The starting design was a 64-residue minibinder directed at an acyl-CoA thioesterase from Gammaproteobacteria.

Target sequence: MAKSKSLLTSHTIEVEVPFFDTDPMGITWHGNYVKYFELVRCALLEKIGYGYRDMANSGFSWPIVDMRVKYVKSSTFFQKINVQATIVEYENRLKIEYRITDKETAVTITKGFTIQVAVDIESGEMCFCSPSILIEKLQP

Starting binder sequence: GELVYSSENFKVYIEPFRDFVYFIVVDKDGNVIFERALLKKLLNKEKIKRTIEEIVEEFKKEFQ

Computed backbone of the complex, before any changes:
């Protein structure tokens, strides 16, 4: 059976907000949501077999060139949240959409995206098309 | 950061930091509600201006 495309292009992790991620009012500092994005992004890329070590071994770095975050609702320490990443574009740029929701209520806390572009490590040039190794991991 | 837009409902700040320029929207209570980060080496004055305008228009609509 062919693998489901949605299983390969999406991943969710559960995070219990640690006390140290919160400000003196007990509210998660907004910058930590980007850290949670990074955690789920790394997990998703590992799941498809193209994690950051694989990227470097293939001769490409993948800097973020554009990031957008909308902070919809606050969270607090010890709150359980679901952090989801979905690859929505991959042929020319790697665009990953994120959604963070409360585990119990499913209410959206934070959402956004990152866009990464392959850079050939030897030449330093940005690639117009994503390397075939990424495309092959994500093609139907 | 530098204030680049202000209204009763929200303010937009711009803050260069390391490799990025950050565009930050703050509501009337001081909460950060939105952030955009663009890689500095892909930016020029025209792109920065357009990005500010896009953000301002988006949040004007949200607070209508």
């Amino acid at each position: 059976m062919a693998k489901s495309k949605s299983l390969l292009t999406s991943h969710t992790i559960e995070v219990e907000v640690p006390f140290f991620d919160t400000d003196p009012m007990g509210i998660t500092w907004h910058g930590n949501y980007v850290k949670y994005f990074e955690l789920v992004r790394c997990a998703l890329l590992e799941k498809i077999g193209y994690g950051y070590r694989d990227m470097a071994n293939s001769g490409f770095s993948w800097p973020i060139v554009d990031m957008r975050v909308k902070y919809v609702k606050s969270s607090t320490f010890f709150q359980k949240i679901n952090v989801q990443a979905t690859i929505v574009e991959y042929e020319n740029r790697l665009k990953i959409e994120y959604r963070i929701t409360d585990k119990e209520t499913a209410v959206t806390i934070t959402k956004g995206f990152t866009i990464q572009v392959a850079v050939d490590i030897e030449s330093g040039e940005m690639c117009f098309c994503s390397p075939s190794i990424l495309i092959e991991k994500l093609q139907p | 950061g530098e204030l680049v837009y202000s209204s009763e409902n929200f303010k937009v700040y711009i803050e260069p930091f390391r490799d990025f320029v950050y565009f930050i929207v703050v509501d009337k209570d001081g909460n950060v509600i939105f952030e955009r980060a663009l890689l500095k080496k892909l930016l020029n004055k025209e792109k920065i201006k357009r990005t500010i305008e896009e953000i301002v228009e988006e949040f004007k609509k949200e607070f209508q």

All structures and binding outcomes described here were predicted by computation, not measured.

The binder's fourth strand lay alongside a target strand, with binder I33, E35, A37 and L39 making backbone hydrogen bonds to target Y71, V69, M67 and V65, respectively. Binder R36 formed a salt bridge with target D66, while E58 and E62 on the binder helix paired with target R68 and K70. Nonpolar side chains flanked the pairing, with binder V32 against target H30 and Y71 at one end. At the other, binder F20 met target I64, and binder L42 met target V65 and M126. Each round was built on and compared with the best design so far, called the template.

## Round 1: R36E/E62V

Binder R36 bridged to target D66 and rested against R68, while binder E62 paired with target K70. Introduced into the template, R36E/E62V produced a loss in predicted binding and was dropped. E36 gained a salt bridge to target R68 but sat near the like-charged D66, and V62 made no lasting contact. Repulsion and the missing helix salt bridge probably outweighed the new pairing.

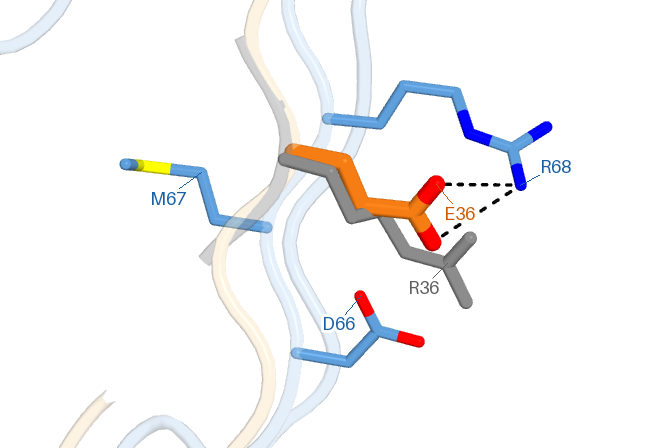
R36E is shown with the old side chain in gray, the new one in orange and target D66, M67 and R68 in blue. Dashes in these pictures mark polar contacts in a single prediction; only those that persist from model to model count as bonds in the text.

## Round 2: F34W/A37E

On the pairing strand, F34 lay against target R68 and K70, and A37 against target M67. Once F34W/A37E was in the sequence, predicted affinity was much lower, and the template stood. The variant could not be placed reliably. Glutamate may have been too large and polar beside target M67, although the bulkier tryptophan could also have interfered.

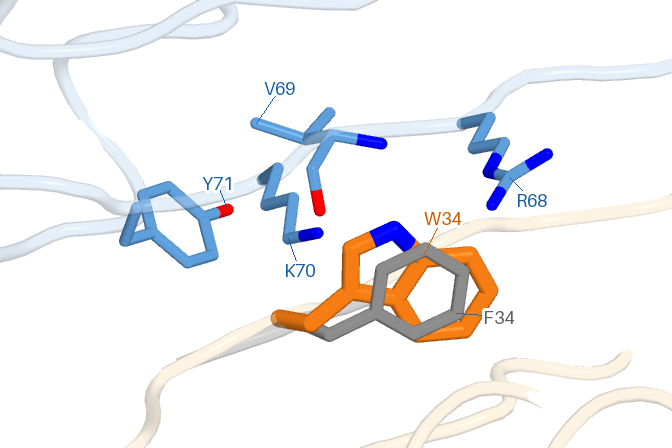
F34W is overlaid on the template's pose beside target R68, V69, K70 and Y71.

## Round 3: V32R/E62V

Loop residue V32 touched target H30 and Y71, and helix residue E62 paired with target K70. The V32R/E62V substitutions severely compromised computed affinity and were discarded. No dependable binding arrangement emerged. A long, charged arginine may fit poorly against the target's rings, compounding the loss of the salt bridge.

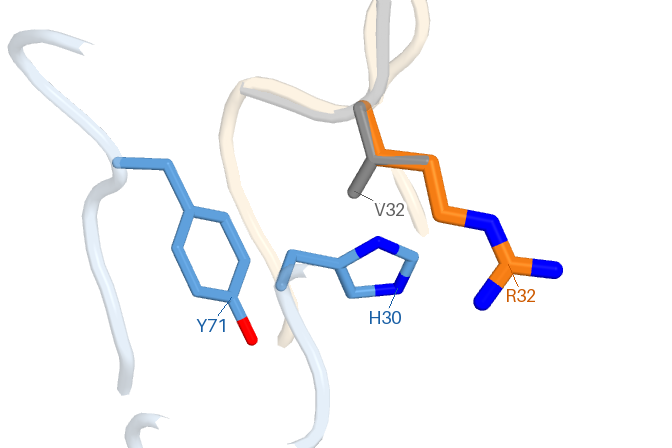
V32R is overlaid on the template's pose beside target H30 and Y71.

## Round 4: L38V/E58Q

Strand residue L38 rested on target D66, and helix residue E58 bridged to target R68. Engineered into the template, L38V/E58Q greatly loosened modelled binding and was not kept. The binder's position became uncertain. Both changes look mild, but valine shortens the side chain and glutamine removes a charge, and either might have mattered.

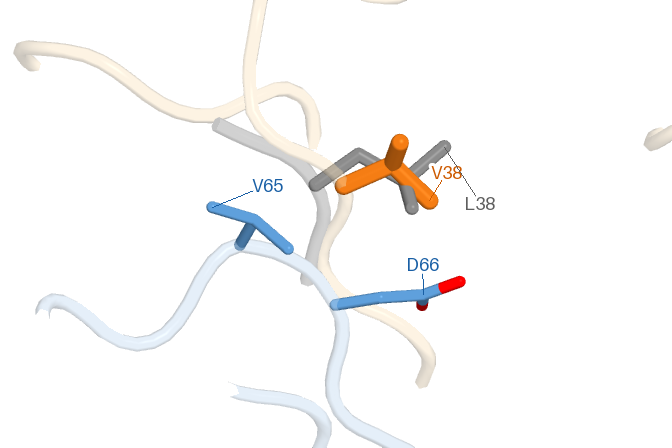
L38V is shown with target V65 and D66.

## Round 5: I33K/E35Y/E62R

Besides their backbone pairing, I33 and E35 contributed a hydrogen bond from E35 to target Y71, while E62 paired with target K70. In this binder, I33K/E35Y/E62R sharply reduced predicted binding, and the template was retained. The binder adopted a different pose in which none of the new residues held a steady contact. Arginine facing target K70 in the original pose is one plausible cause.

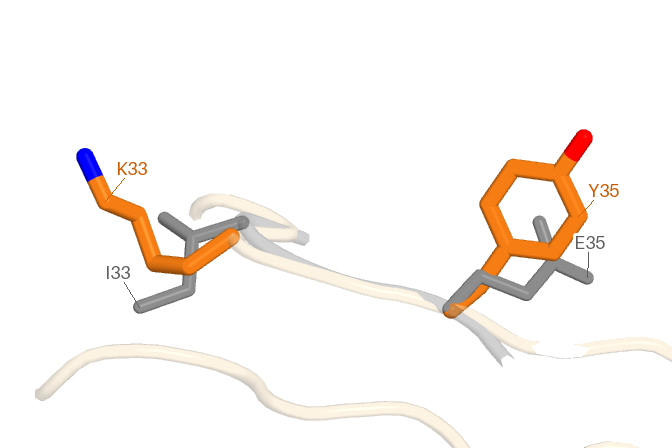
E35Y and I33K are shown with the old binder laid onto the new pose and no target residue near enough to draw.

## Round 6: D19E/F34Y/K41A

F34 lay against target R68 and K70. In the binder's loops, D19 had no stable contact and K41 only grazed target M126. Once D19E/F34Y/K41A was introduced, the modelled interaction strengthened, and this variant became the template. Y34 kept the same partners, while E19 and A41 held none, so the contacts did not explain the gain.

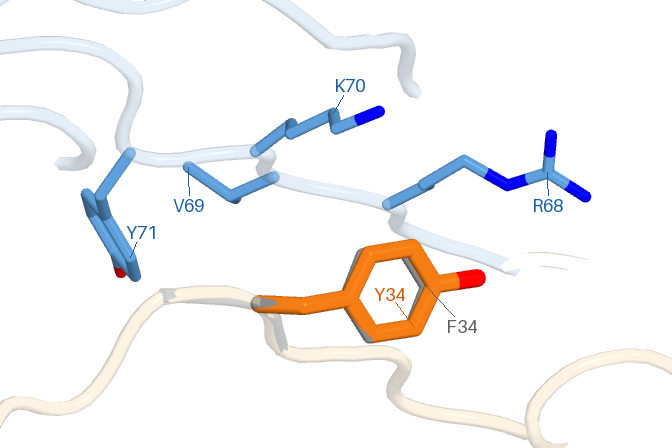
F34Y is shown with target R68, V69, K70 and Y71.

## Round 7: I33D/A37E

I33 paired through its backbone with target Y71, and A37 both paired with and touched target M67. Introduced into the template, I33D/A37E produced a large loss in predicted binding and was set aside. No reliable complex was obtained. Aspartate is a poor strand former and may have disrupted the pairing, while glutamate may again have crowded target M67.

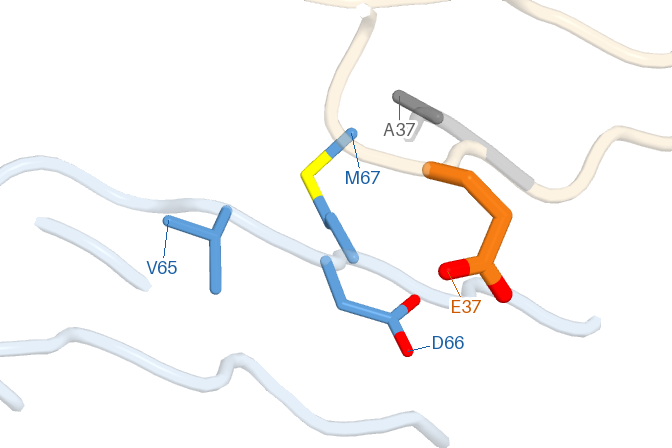
A37E is overlaid on the template's pose beside target V65, D66 and M67.

## Round 8: V32R/E35Y/R36L

V32 touched target H30 and Y71, E35 hydrogen-bonded to target V69 and Y71, and R36 bridged to target D66. With V32R/E35Y/R36L in the sequence, expected affinity was far lower, and the template stayed. The binding mode was unresolved. Leucine cannot form a salt bridge, and the larger residues at 32 and 35 may have competed for space near target Y71.

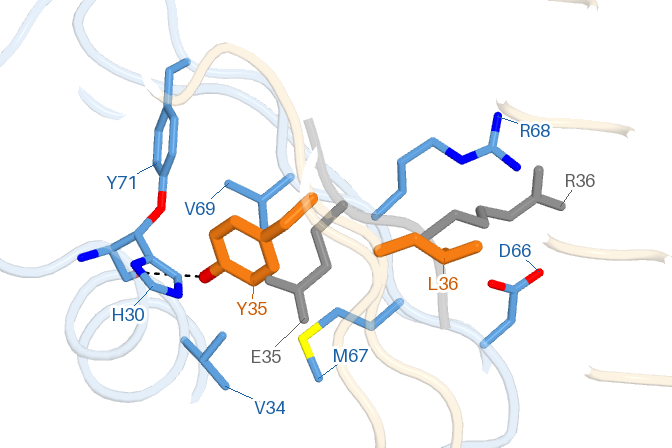
E35Y and R36L are shown with target H30, V34, D66, M67, R68, V69 and Y71.

## Round 9: R36Y/L38Q

R36 and L38 both met target D66, through a salt bridge and through packing, respectively. The R36Y/L38Q substitutions badly compromised predicted affinity and were not adopted. Y36 hydrogen-bonded to target D66 and lay against it and R68. Q38 still touched target D66, but binder L42 lost contact with target M126. A neutral hydrogen bond may have been a poor replacement for the charge pair, with the lost nonpolar contact adding to the cost.

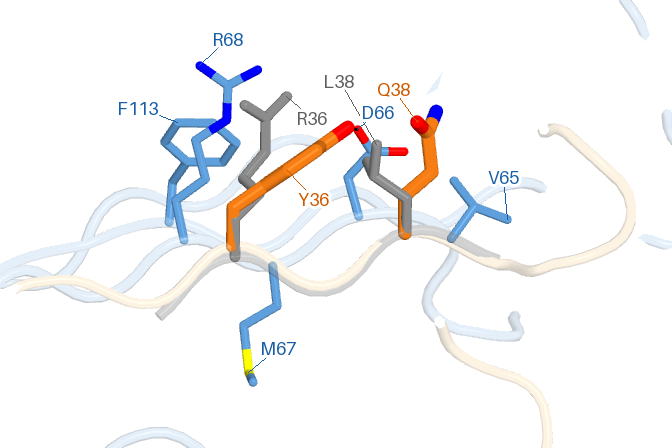
R36Y and L38Q are shown with target V65, D66, M67, R68 and F113.

## Round 10: I33F/E58W

I33 paired with the backbone of target Y71, and in this template E58 bridged to target K70. Engineered into the template, I33F/E58W markedly loosened computed binding and was discarded. The variant had no trustworthy placement. Losing an acid opposite the target's basic residues was a likely liability, though the added bulk at either site may have contributed.

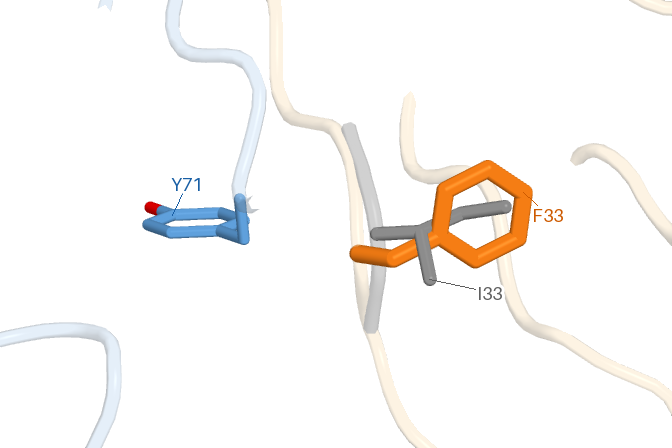
I33F is overlaid on the template's pose beside target Y71.

## Round 11: V32I/E58K

V32 sat against target H30 and Y71, and E58 paired with target K70. In this binder, V32I/E58K greatly reduced predicted binding, leaving the template in place. New contacts could not be assigned with confidence. Lysine would probably be repelled by target R68 and K70, but the effect of the slightly larger isoleucine could not be separated.

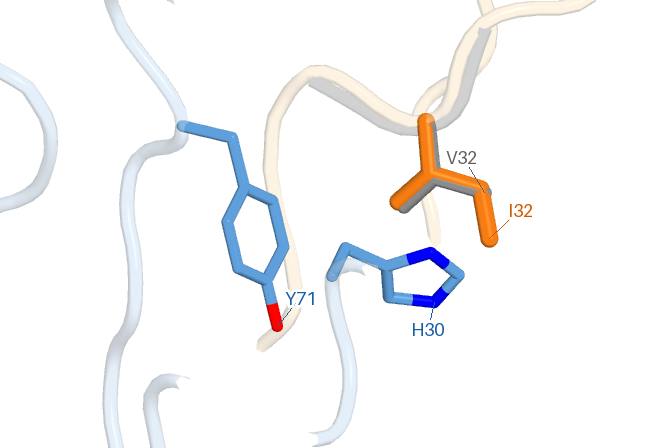
V32I is overlaid on the template's pose beside target H30 and Y71.

## Round 12: E35I/A37D

In the middle of the strand, E35 hydrogen-bonded to target V69 and Y71, and A37 sat against target M67. Once E35I/A37D was introduced, the predicted interaction weakened severely, and the pair was dropped. The model settled on no clear pose. As in rounds 2 and 7, an acid at 37 may have suited the nonpolar methionine poorly, although it was never tested alone.

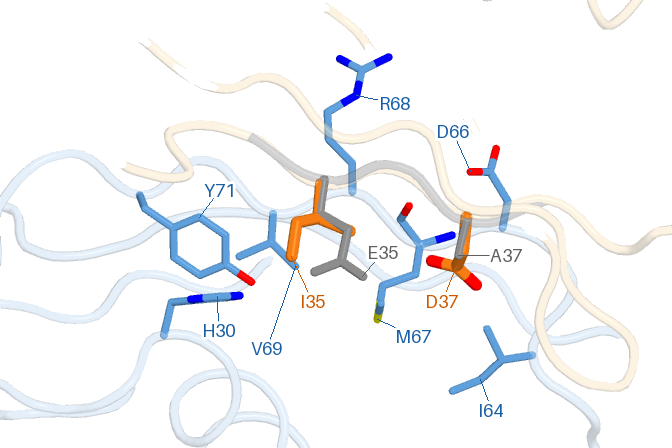
E35I and A37D are overlaid on the template's pose beside target H30, I64, D66, M67, R68, V69 and Y71.

## Round 13: Y34F/E35K

Y34 lay on target R68 and K70, and E35 bonded to target V69 and Y71. Introduced into the template, Y34F/E35K produced essentially no net change in predicted binding and was not carried forward. F34 kept the same partners. K35 preserved the backbone bond to target V69 and exchanged target Y71 for packing and a hydrogen bond with target H30. Position 35 therefore seemed not to require a negative charge, perhaps because a flexible polar side chain can find another partner.

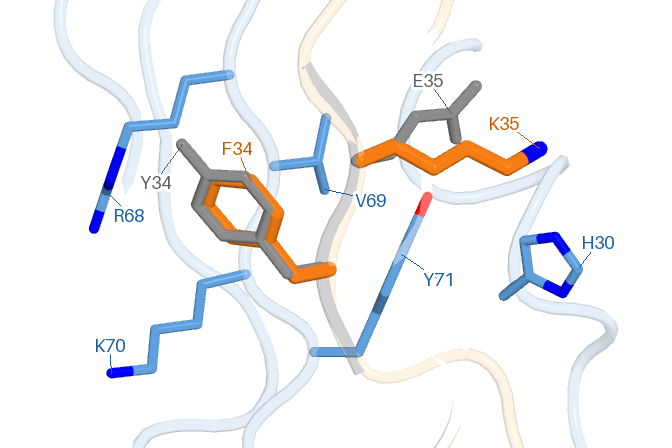
E35K and Y34F are shown with target H30, R68, V69, K70 and Y71.

## Round 14: L39M/K61E

Strand residue L39 paired with and rested on target V65, whereas helix residue K61 had no persistent contact. Once L39M/K61E was in the sequence, predicted affinity was higher, and the variant became the template. M39 kept leucine's contacts, binder F20 now also reached target V65, and E61 remained unengaged. Flexible methionine may have eased packing in this nonpolar patch, and E61 may have added long-range attraction to target R68 and K70.

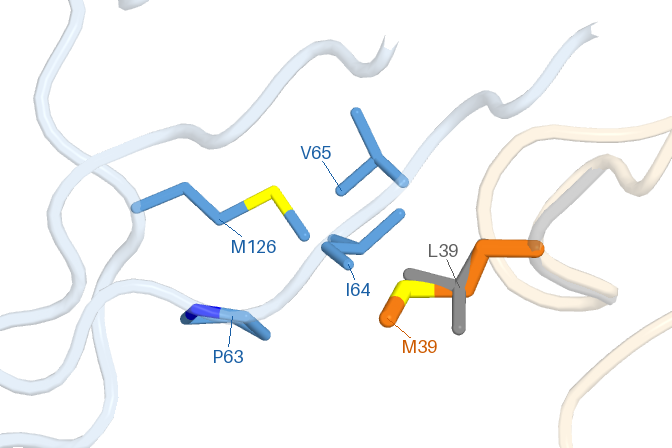
L39M is shown with target P63, I64, V65 and M126.

## Round 15: F20Y/V26K

On the binder's third strand, F20 touched target I64 and V65, while V26 had no regular target partner. The F20Y/V26K substitutions boosted computed affinity and were carried into the template. Y20 still rested on target I64 and now hydrogen-bonded to its backbone, while K26 made no steady contact. Binder M39 gained contact with target P63, although position 20 no longer reached target V65, nor Y34 target K70. The added hydroxyl was the likeliest source of the gain, but it was not isolated.

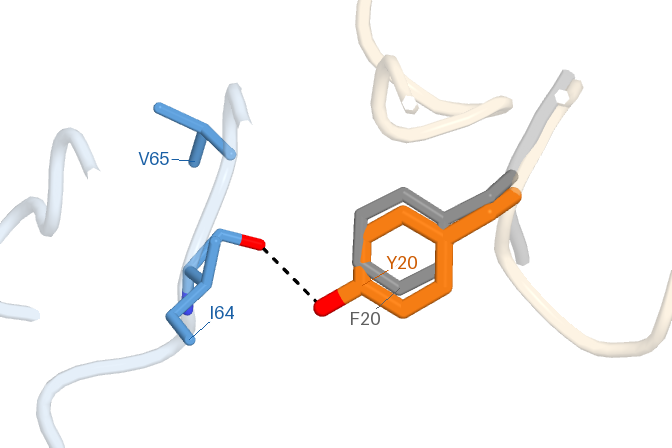
F20Y is shown with target I64 and V65.

## Round 16: Y20A/V32T

Y20 engaged target I64, and V32 touched target H30 and Y71. Engineered into the template, Y20A/V32T greatly loosened predicted binding and was rejected. A20 lost its hold on the target, whereas T32 kept valine's partners. New packing of binder Y34 on target K70 and binder E35 on target Y71 did not compensate. Removing the ring and its hydrogen bond probably mattered, though threonine's polarity may also have been costly.

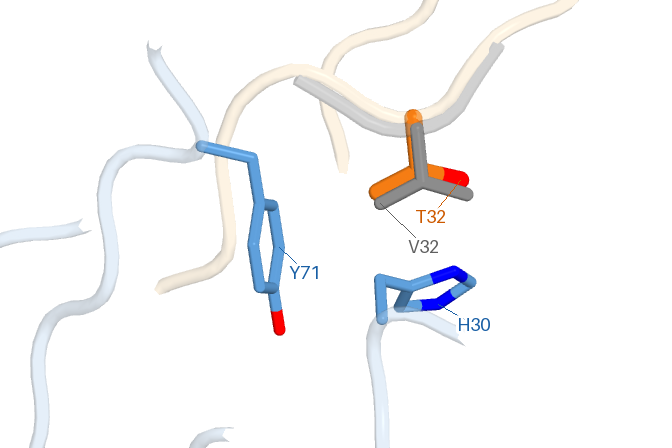
V32T is shown with target H30 and Y71.

## Round 17: V32Y/I33Q/R36K

V32 touched target H30 and Y71, I33 paired with target Y71, and R36 engaged target D66 and R68. In this binder, V32Y/I33Q/R36K strongly reduced modelled binding, and the template stood. Y32 and Q33 kept the earlier contacts, and Y34 gained a hydrogen bond to target R68. K36 still bridged to target D66 but brought its charge near R68. Lysine's concentrated charge may tolerate that neighbour less well than arginine's flat, delocalized group, though the other substitutions could share responsibility.

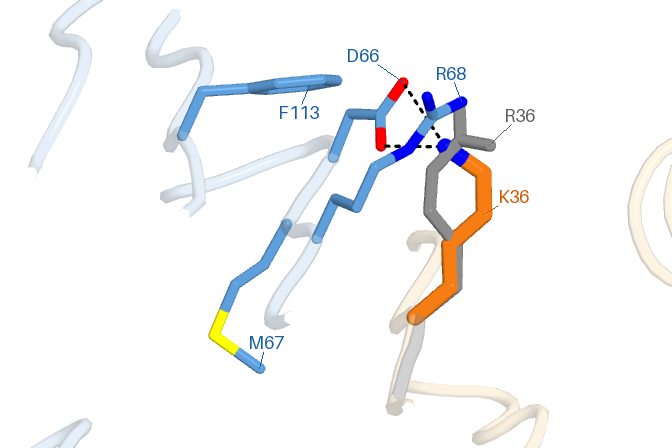
R36K is shown with target D66, M67, R68 and F113.

## Round 18: Y34F/M39L

Y34 rested on target R68, and M39 on target P63 and V65. Once Y34F/M39L restored the starting residues at both sites, the predicted interaction weakened, and the template was kept. F34 touched target R68 and K70, while L39 held target V65 but lost P63. Because Y34F had been tolerated alongside E35K in round 13, leucine's shorter reach was the more likely cause.

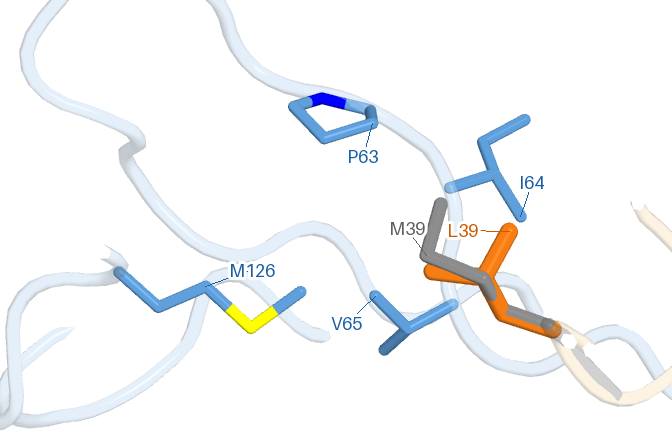
M39L is shown with target P63, I64, V65 and M126.

## The final design and what the target favors

The best design came from round 15. It carried D19E/F20Y/V26K/F34Y/L39M/K41A/K61E and was predicted to bind far better than the start, with a confidently modelled interface.

Final binder sequence: GELVYSSENFKVYIEPFREYVYFIVKDKDGNVIYERALMKALLNKEKIKRTIEEIVEEFKEEFQ

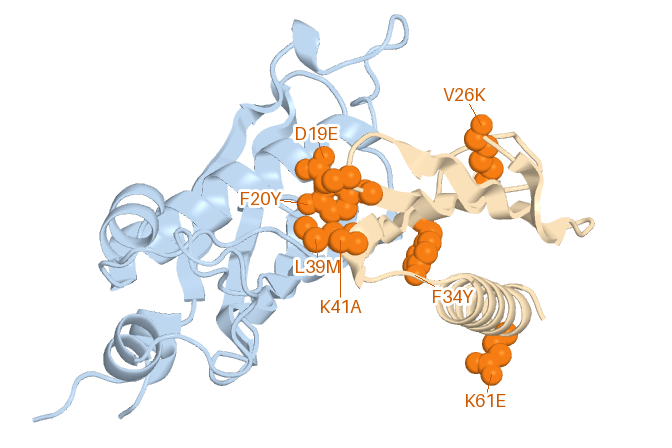
The final complex is shown with the target in pale blue, the binder in pale orange and side chains that differ from the start as orange spheres.

The predictions favored a binder strand paired through positions 33, 35, 37 and 39 with the target strand spanning V65 to Y71. Charge complementarity supported that pairing, with binder R36 opposite target D66 and the helix acids E58 and E62 opposite target R68 and K70. Binder Y34, L38 and F59 packed against these charged target residues. At the nonpolar end, the preferred binder residues were tyrosine at 20, bonding to the backbone of target I64, and methionine at 39, reaching target P63 and V65, with binder L42 covering target M126. Small nonpolar side chains were favored at 32 and 37, while 35 appeared to accept glutamate or lysine.

The predictions disfavored variants that placed an acid at 37, replaced V32, I33, R36 or L38, removed the acid at 58 or 62, or stripped the ring from 20. Because substitutions always came in combination, each preference for a single position remains an inference.